The target is an RNase H type-1 domain-containing protein from Cuscuta epithymum.

Target sequence: MQKAWGFVNGWRSAQSKESRPEQGAIGTVQRWRRPQEGWLKANVDAAVGSQGRGLGWVLRDAAGSFVAAGVQSWNGDCSPLEAELLGIREVLSWLKEQAWDNVEIESDSSLAVSEIQGGTSWSSGGLLAEDIREISSGFNNLSFSFIRRSANRVAHMLAKAACSMSDSQFWVNSPPSCIMKALSFDLINDN

Starting minibinder: MLDILEYILIQHLKRFLYYAKKYEENKGGEDKVSFDSIYDFKKKTFLKFKKKVIKFKEIQKKK

This is the structural model for those sequences.
């Protein structure tokens, strides 16, 4: 583990000197980045299936290593905003039960992040955002960030898989096989 | 069919009751402090969200 850590840092330095054309072009695809030391990063997504929403989340540590993941299906009516907020709410509730702190939550819904940080209060989305803020008060260090779908691929795959499930599932320390390639891709391309 | 707020309220209740049971099972045990903290937090968040959902739905019914 320690030698893999040093290798990842060295690889990141070499990646910053890559010969990609960096003439200020915005064509560079956003990539997943590991969290800072002492932090965990949770990526969250919701997807639409034929019978409702799939929710997926993945938690990784500062080495970029898999810590946990969860999937859940929801069969009732909800907007994309509400589904994303539900997913964020569920991962926070789970993190609180583990007594884990120092967490960055990433979502590819800019509207969900905006709702949590000060959006409307008198809608179902607003009430969900208020609930999320209340749960957040139980954490010492917590942040919410918008990221593009290209940096959220593992969570998206989990959300899509959840659409075909009838129940929730959780993984700790060993990821489900369906995301193993995407986890490796994110780790290599973090640098 | 449950709407999203009712679904979330039920999840709040399930987690609160789970920790209430764990708290009772572990009275005086080494894990008591951990369960007390989580139990109190789950109870507080459940009650606050329940109050807001009830008020929201009352206003919606008047429309």
């Amino acid at each position: 583990m320690q030698k893999a850590w040093g290798f990842v840092n060295g690889w990141r330095s070499a990646q910053s000197k890559e010969s990609r054309p960096e003439q200020g072009a915005i064509g560079t695809v956003q990539r997943w980045r590991r969290p800072q030391e002492g932090w965990l990063k949770a990526n969250v997504d919701a997807a639409v299936g034929s019978q409702g929403r799939g929710l997926g989340w993945v938690l990784r540590d500062a080495a970029g290593s898999f810590v946990a993941a969860g999937v859940q299906s929801w069969n009732g009516d909800c907007s994309p905003l509400e589904a994303e907020l539900l997913g964020i709410r569920e991962v926070l509730s789970w993190l609180k039960e583990q007594a884990w702190d120092n967490v960055e939550i990433e979502s590819d819904s800019s509207l969900a992040v905006s709702e949590i940080q000060g959006g409307t209060s008198w809608s179902s989305g607003g009430l969900l955002a208020e609930d999320i803020r209340e749960i957040s008060s139980g954490f010492n260090n917590l942040s919410f960030s918008f990221i593009r779908r290209s940096a959220n691929r593992v969570a998206h795959m989990l959300a899509k898989a959840a659409c075909s499930m009838s129940d929730s599932q959780f993984w700790v320390n060993s990821p489900p096989s369906c995301i193993m390639k995407a986890l490796s891709f994110d780790l290599i391309n973090d640098n | 069919m449950l709407d999203i707020l009712e679904y979330i309220l039920i999840q709040h209740l399930k987690r609160f009751l789970y920790y209430a049971k764990k708290y009772e099972e572990n009275k005086g045990g080494e894990d008591k402090v951990s369960f007390d903290s989580i139990y109190d937090f789950k109870k507080k968040t459940f009650l606050k969200f329940k109050k807001k959902v009830i008020k929201f739905k009352e206003i919606q019914k008047k429309k």

All structures and binding changes here come from a prediction model, and none is measured in the lab.

## Candidate 1: position 15

R15Y lowers predicted affinity. Arg15, on the binder's first helix, forms a salt bridge with target Glu97. Tyrosine still rests against that glutamate but cannot pair with its charge, which probably explains the loss. Binder Lys42 also loses its hydrogen bond to target Ser93.

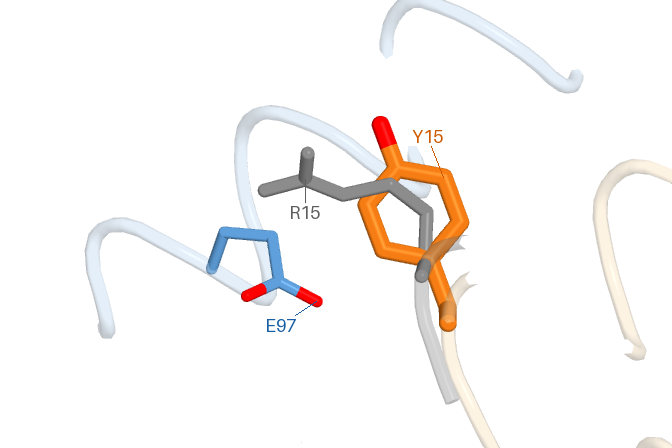
R15Y beside target Glu97, with the old side chain gray, the new one orange and the target blue. Each close-up shows one of several predicted models, with close polar atoms joined by dashes; the discussion ignores those that don't recur across predictions.

## Candidate 2: positions 2, 19, 41, 44

With L2I, Y19N, F41M and K44R, the design scores far below the start. Originally, binder Phe41 lies against target Lys96, Ile135 and Gly138, while binder Tyr19 meets target Glu97 and binder Lys44 pairs with target Glu134. Removing both aromatic rings may cost packing, but the model cannot place this variant reliably, and no edit is isolated.

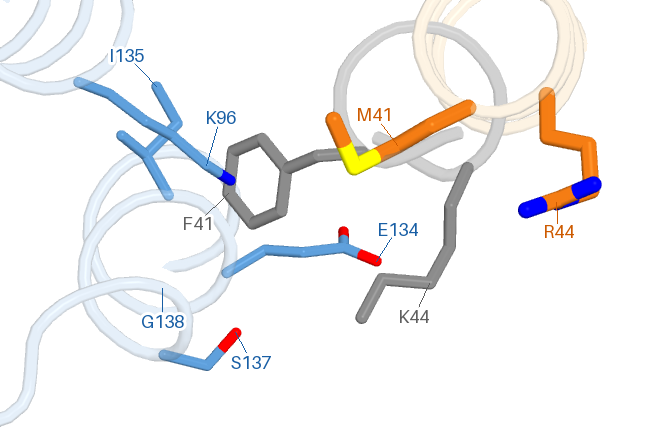
F41M and K44R with target Lys96, Glu134, Ile135 and Gly138.

## Candidate 3: position 49

F49N makes binding far less likely, by the model. Phe49, on the binder's second helix, sits against target Asp131. The variant has no dependable pose, suggesting that a small amide cannot replace the ring's bulk, even beside a charged partner.

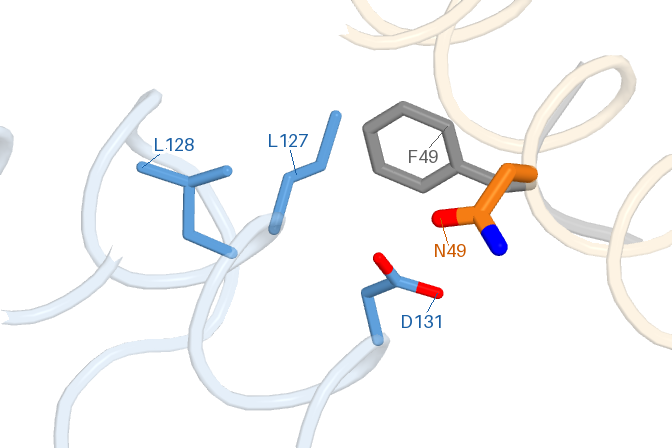
F49N laid onto the earlier pose, with target Leu127, Leu128 and Asp131.

## Candidate 4: positions 3, 7, 42, 55

The modelled interaction gets much weaker with D3L, Y7M, K42Q and K55L. Binder Tyr7 hydrogen-bonds to target Gln72 and contacts Trp74 and Leu86, while binder Lys42 reaches target Ser93 and Glu97. Methionine lacks the hydroxyl and glutamine the charge. Either could matter, as could changing binder Lys55 beside target Trp122, but the new placement is too uncertain to tell.

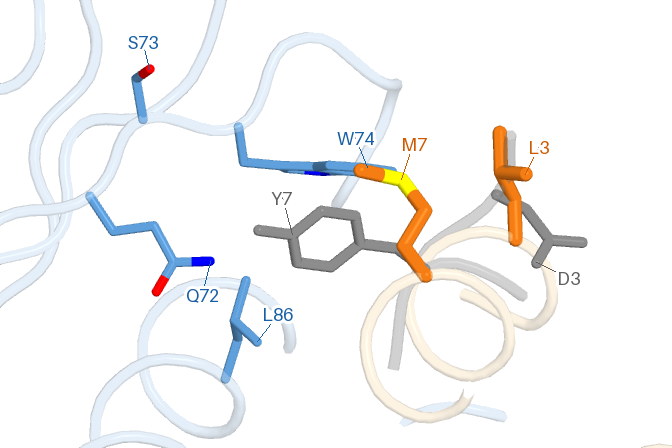
Y7M and D3L laid onto the earlier pose, with target Gln72, Trp74 and Leu86.

## Candidate 5: position 4

I4F alone sharply lowers predicted affinity. Ile4, early in the binder's first helix, nestles among target Cys78, Glu82, Leu86 and Leu128. A phenyl ring may suit this space poorly, although there is no trustworthy pose to confirm it.

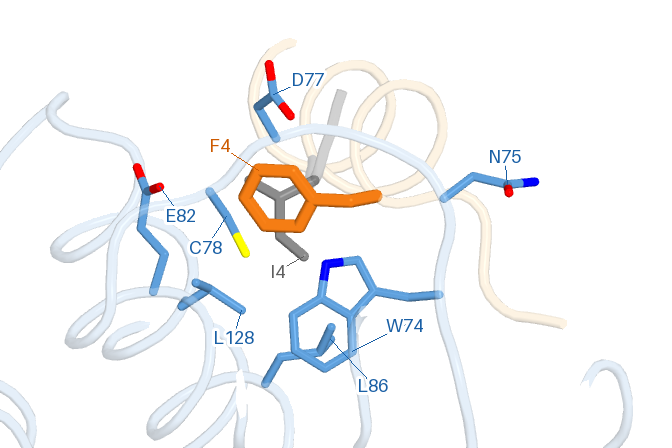
I4F among target Trp74, Cys78, Glu82, Leu86 and Leu128.

## Candidate 6: positions 2, 19, 41, 56

Together, L2A, Y19L, F41R and F56Q are far inferior by the score. The binder adopts a different pose. Its residue 19 moves from target Glu97 to Glu134, and its Arg41 and Gln56 only graze the target where the phenylalanines had packed. A new backbone hydrogen bond from binder Ala2 to target Asn75 apparently cannot offset the lost aromatic contacts.

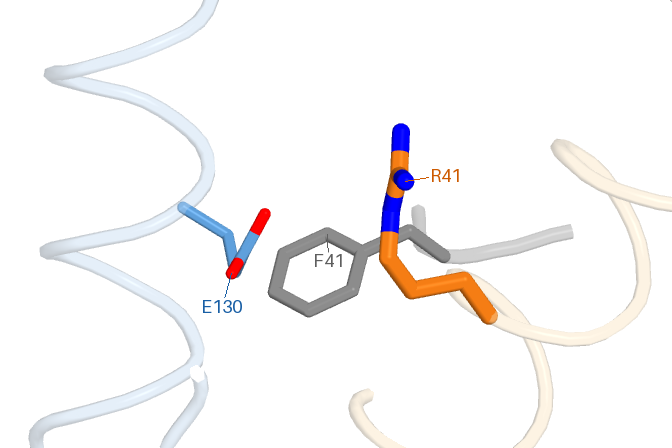
F41R near target Glu130, with the old binder laid onto the new pose.

## Candidate 7: position 18

Y18F scores above the start and becomes the running best. The edit removes a hydroxyl from the binder's first helix. Neither ring touches the target consistently, so the contacts do not explain the gain.

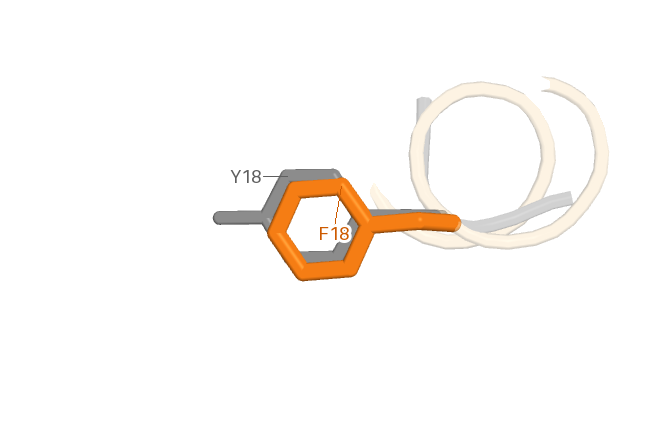
Y18F, with no target residue near enough to draw.

## Candidate 8: position 12

With H12Y, predicted affinity falls far below the running best. Binder His12 packs against and hydrogen-bonds to both target Arg89 and Asp131. Histidine's compact ring can donate and accept hydrogen bonds at once, and the longer tyrosine probably cannot match that geometry. The model finds no convincing placement for the variant.

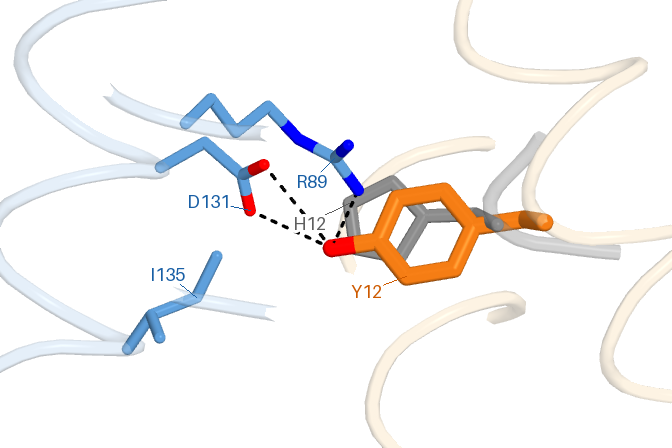
H12Y with target Arg89, Asp131 and Ile135.

## Candidate 9: positions 1, 2, 49, 56

M1Q, L2F, F49V and F56Y leave the design much less likely to bind, by the model. The binder's first two residues only brush the target, whereas its Phe49 meets target Asp131 and its Phe56 covers target Trp122, Ser123 and Leu127. Shrinking residue 49 is a plausible cause, given F49N, but the pose is unreliable and the edits are not separated.

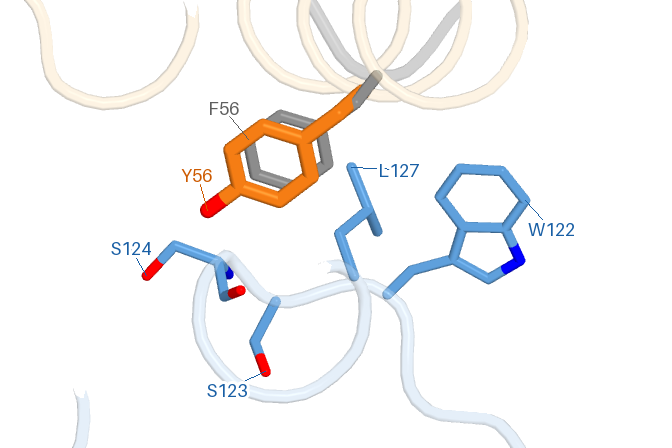
F56Y laid onto the earlier pose, with target Trp122, Ser123 and Leu127.

## Candidate 10: positions 2, 3, 48, 49

Combining L2M, D3S, K48P and F49W greatly weakens the modelled interaction. Binder Lys48 forms a salt bridge with target Glu134. Proline removes that charge and tends to disrupt helices, while tryptophan next door adds bulk. Without a settled pose, both remain possible explanations.

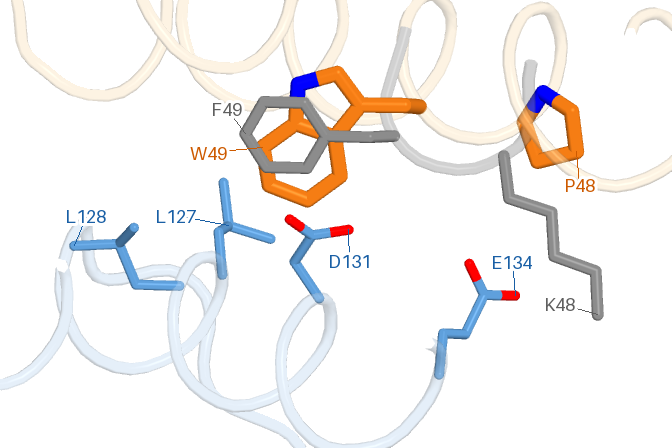
F49W and K48P with target Leu127, Leu128, Asp131 and Glu134.

## Candidate 11: positions 3, 5, 15, 52

D3V, L5F, R15L and K52R score far below the running best. Leucine cannot keep binder Arg15's salt bridge to target Glu97, and phenylalanine may crowd the spot where binder Leu5 meets target Ser124 and Leu127. The variant's own contacts cannot be read with confidence.

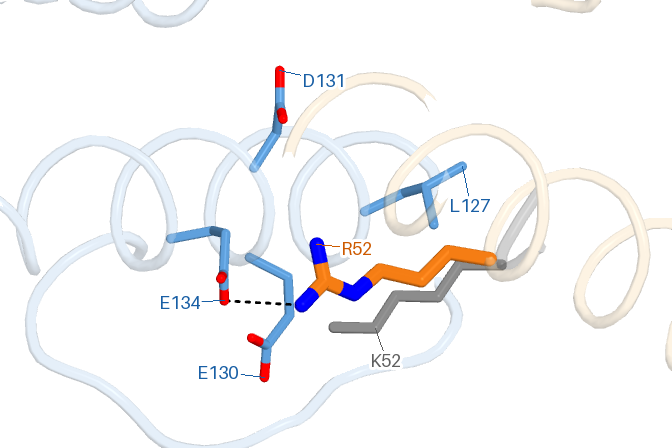
K52R with target Leu127, Glu130, Asp131 and Glu134.

## Candidate 12: position 56

Predicted affinity is much lower with F56I. Isoleucine still touches target Trp122, Ser123 and Leu127, but the binder shifts. Its Tyr7 swaps a hydrogen bond with target Gln72 for one with Glu90, and its Ile8 leaves target Leu86 and Arg89 while gaining Leu127. The ring on the second helix may therefore help hold the first helix in place.

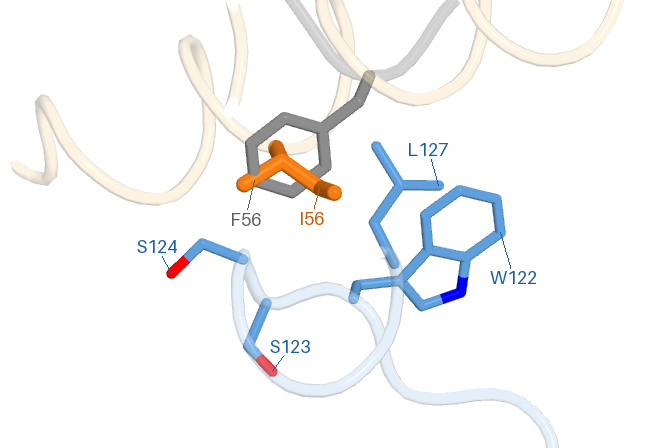
F56I with target Trp122, Ser123, Ser124 and Leu127.

## Candidate 13: positions 3, 12, 15, 56

The design carrying D3S, H12M, R15E and F56Y is far inferior by the score. Binder Met12 still touches target Arg89 but loses both of histidine's hydrogen bonds. Binder Glu15 puts a negative charge near target Glu97, and binder Tyr19 loses contact with that residue. These changes seem likelier causes than binder Tyr56, which keeps phenylalanine's partners.

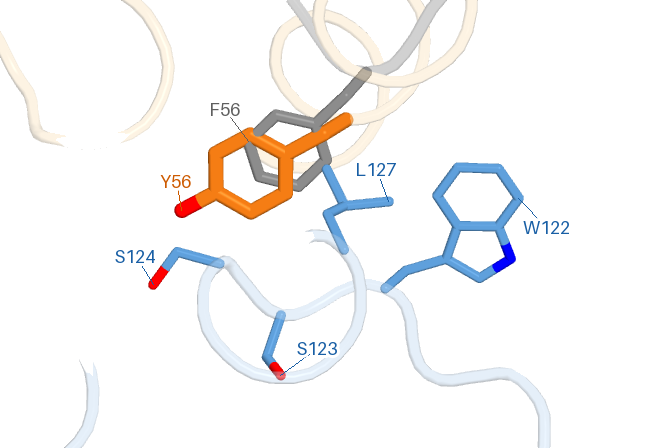
F56Y with target Trp122, Ser123, Ser124 and Leu127.

## Candidate 14: positions 2, 43, 52, 56

L2I, K43R, K52R and F56Y strengthen the modelled interaction and join Y18F in the running best. Binder Arg52 gives up lysine's salt bridge to target Glu130 but lies against both Glu130 and Leu127. Binder Tyr56 preserves the aromatic contacts, and binder Ile38 now reaches target Lys96.

The binder's Ile2 only skims target Trp74, and its Arg43 has no lasting contact. Broader packing may explain the gain, but no single edit can take the credit. L2I, K52R and F56Y all appear in earlier, low-scoring combinations, so a poor group result does not rule out each member.

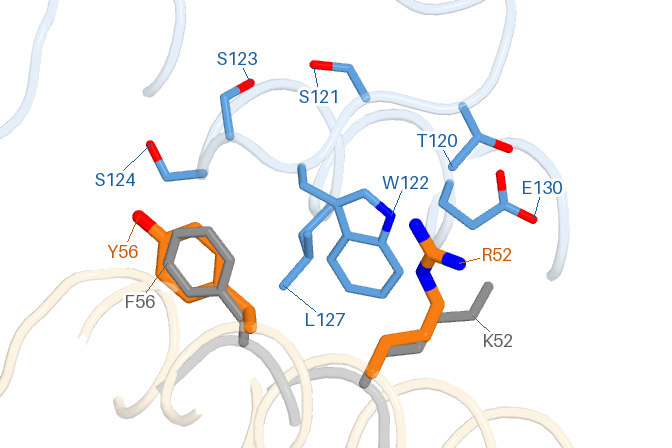
F56Y and K52R with target Trp122, Ser123, Leu127 and Glu130.

## Candidate 15: position 11

Q11R leaves predicted affinity about the same and is not kept. Binder Gln11 lightly touches target Arg89 and Glu90, and arginine makes a salt bridge with Glu90. The cost of shedding water, or the nearby positive charge of target Arg89, may cancel the benefit.

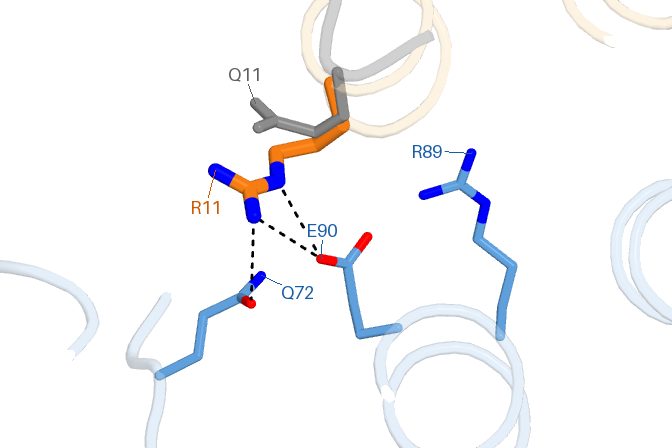
Q11R with target Gln72, Arg89 and Glu90.

## Candidate 16: positions 4, 11, 12, 52

By the model, I4F, Q11L, H12A and R52Y make binding far less likely. The pose changes: binder Phe4 forms a backbone hydrogen bond with target Asn75, and binder Leu11 settles against target Leu127, Leu128 and Asp131. Binder Ala12 and Tyr52 make only glancing contact. Losing histidine's hydrogen bonds probably contributes, as may I4F, which also scores poorly alone.

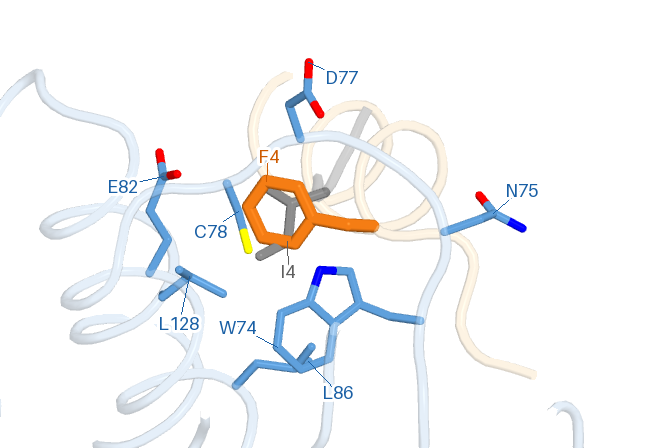
I4F with target Asn75, Cys78, Glu82 and Leu128.

## What the predictions favor

The best design overall is candidate 14, which differs from the start by L2I, Y18F, K43R, K52R and F56Y. Its interface is predicted with confidence.

Final sequence: MIDILEYILIQHLKRFLFYAKKYEENKGGEDKVSFDSIYDFKRKTFLKFKKRVIKYKEIQKKK

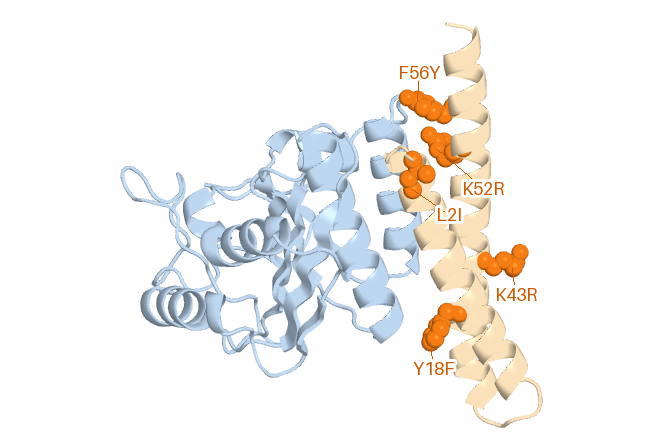
The final complex, with the target pale blue, the binder pale orange and the changed side chains as orange spheres.

On the binder's first helix, the predictions favor isoleucine over phenylalanine at 4, histidine at 12 between target Arg89 and Asp131, and a positive charge at 15 facing target Glu97. The best design also retains Leu5, Tyr7 and Ile8 over the target's hydrophobic Trp74, Leu86, Leu127 and Leu128, though none is tested alone. Away from the interface, phenylalanine is preferred to tyrosine at 18.

On the second helix, they favor phenylalanine at 49 and an aromatic ring at 56, against target Trp122 and Leu127. Binder Phe41, Lys42 and Lys48 look worth keeping, and arginine suits 52, although that evidence comes from grouped edits.

The predictions argue against shrinking the rings at 49 and 56, replacing binder His12, or removing the positive charge at 15, and probably against proline within a helix. An extra salt bridge at 11 brings no clear predicted gain.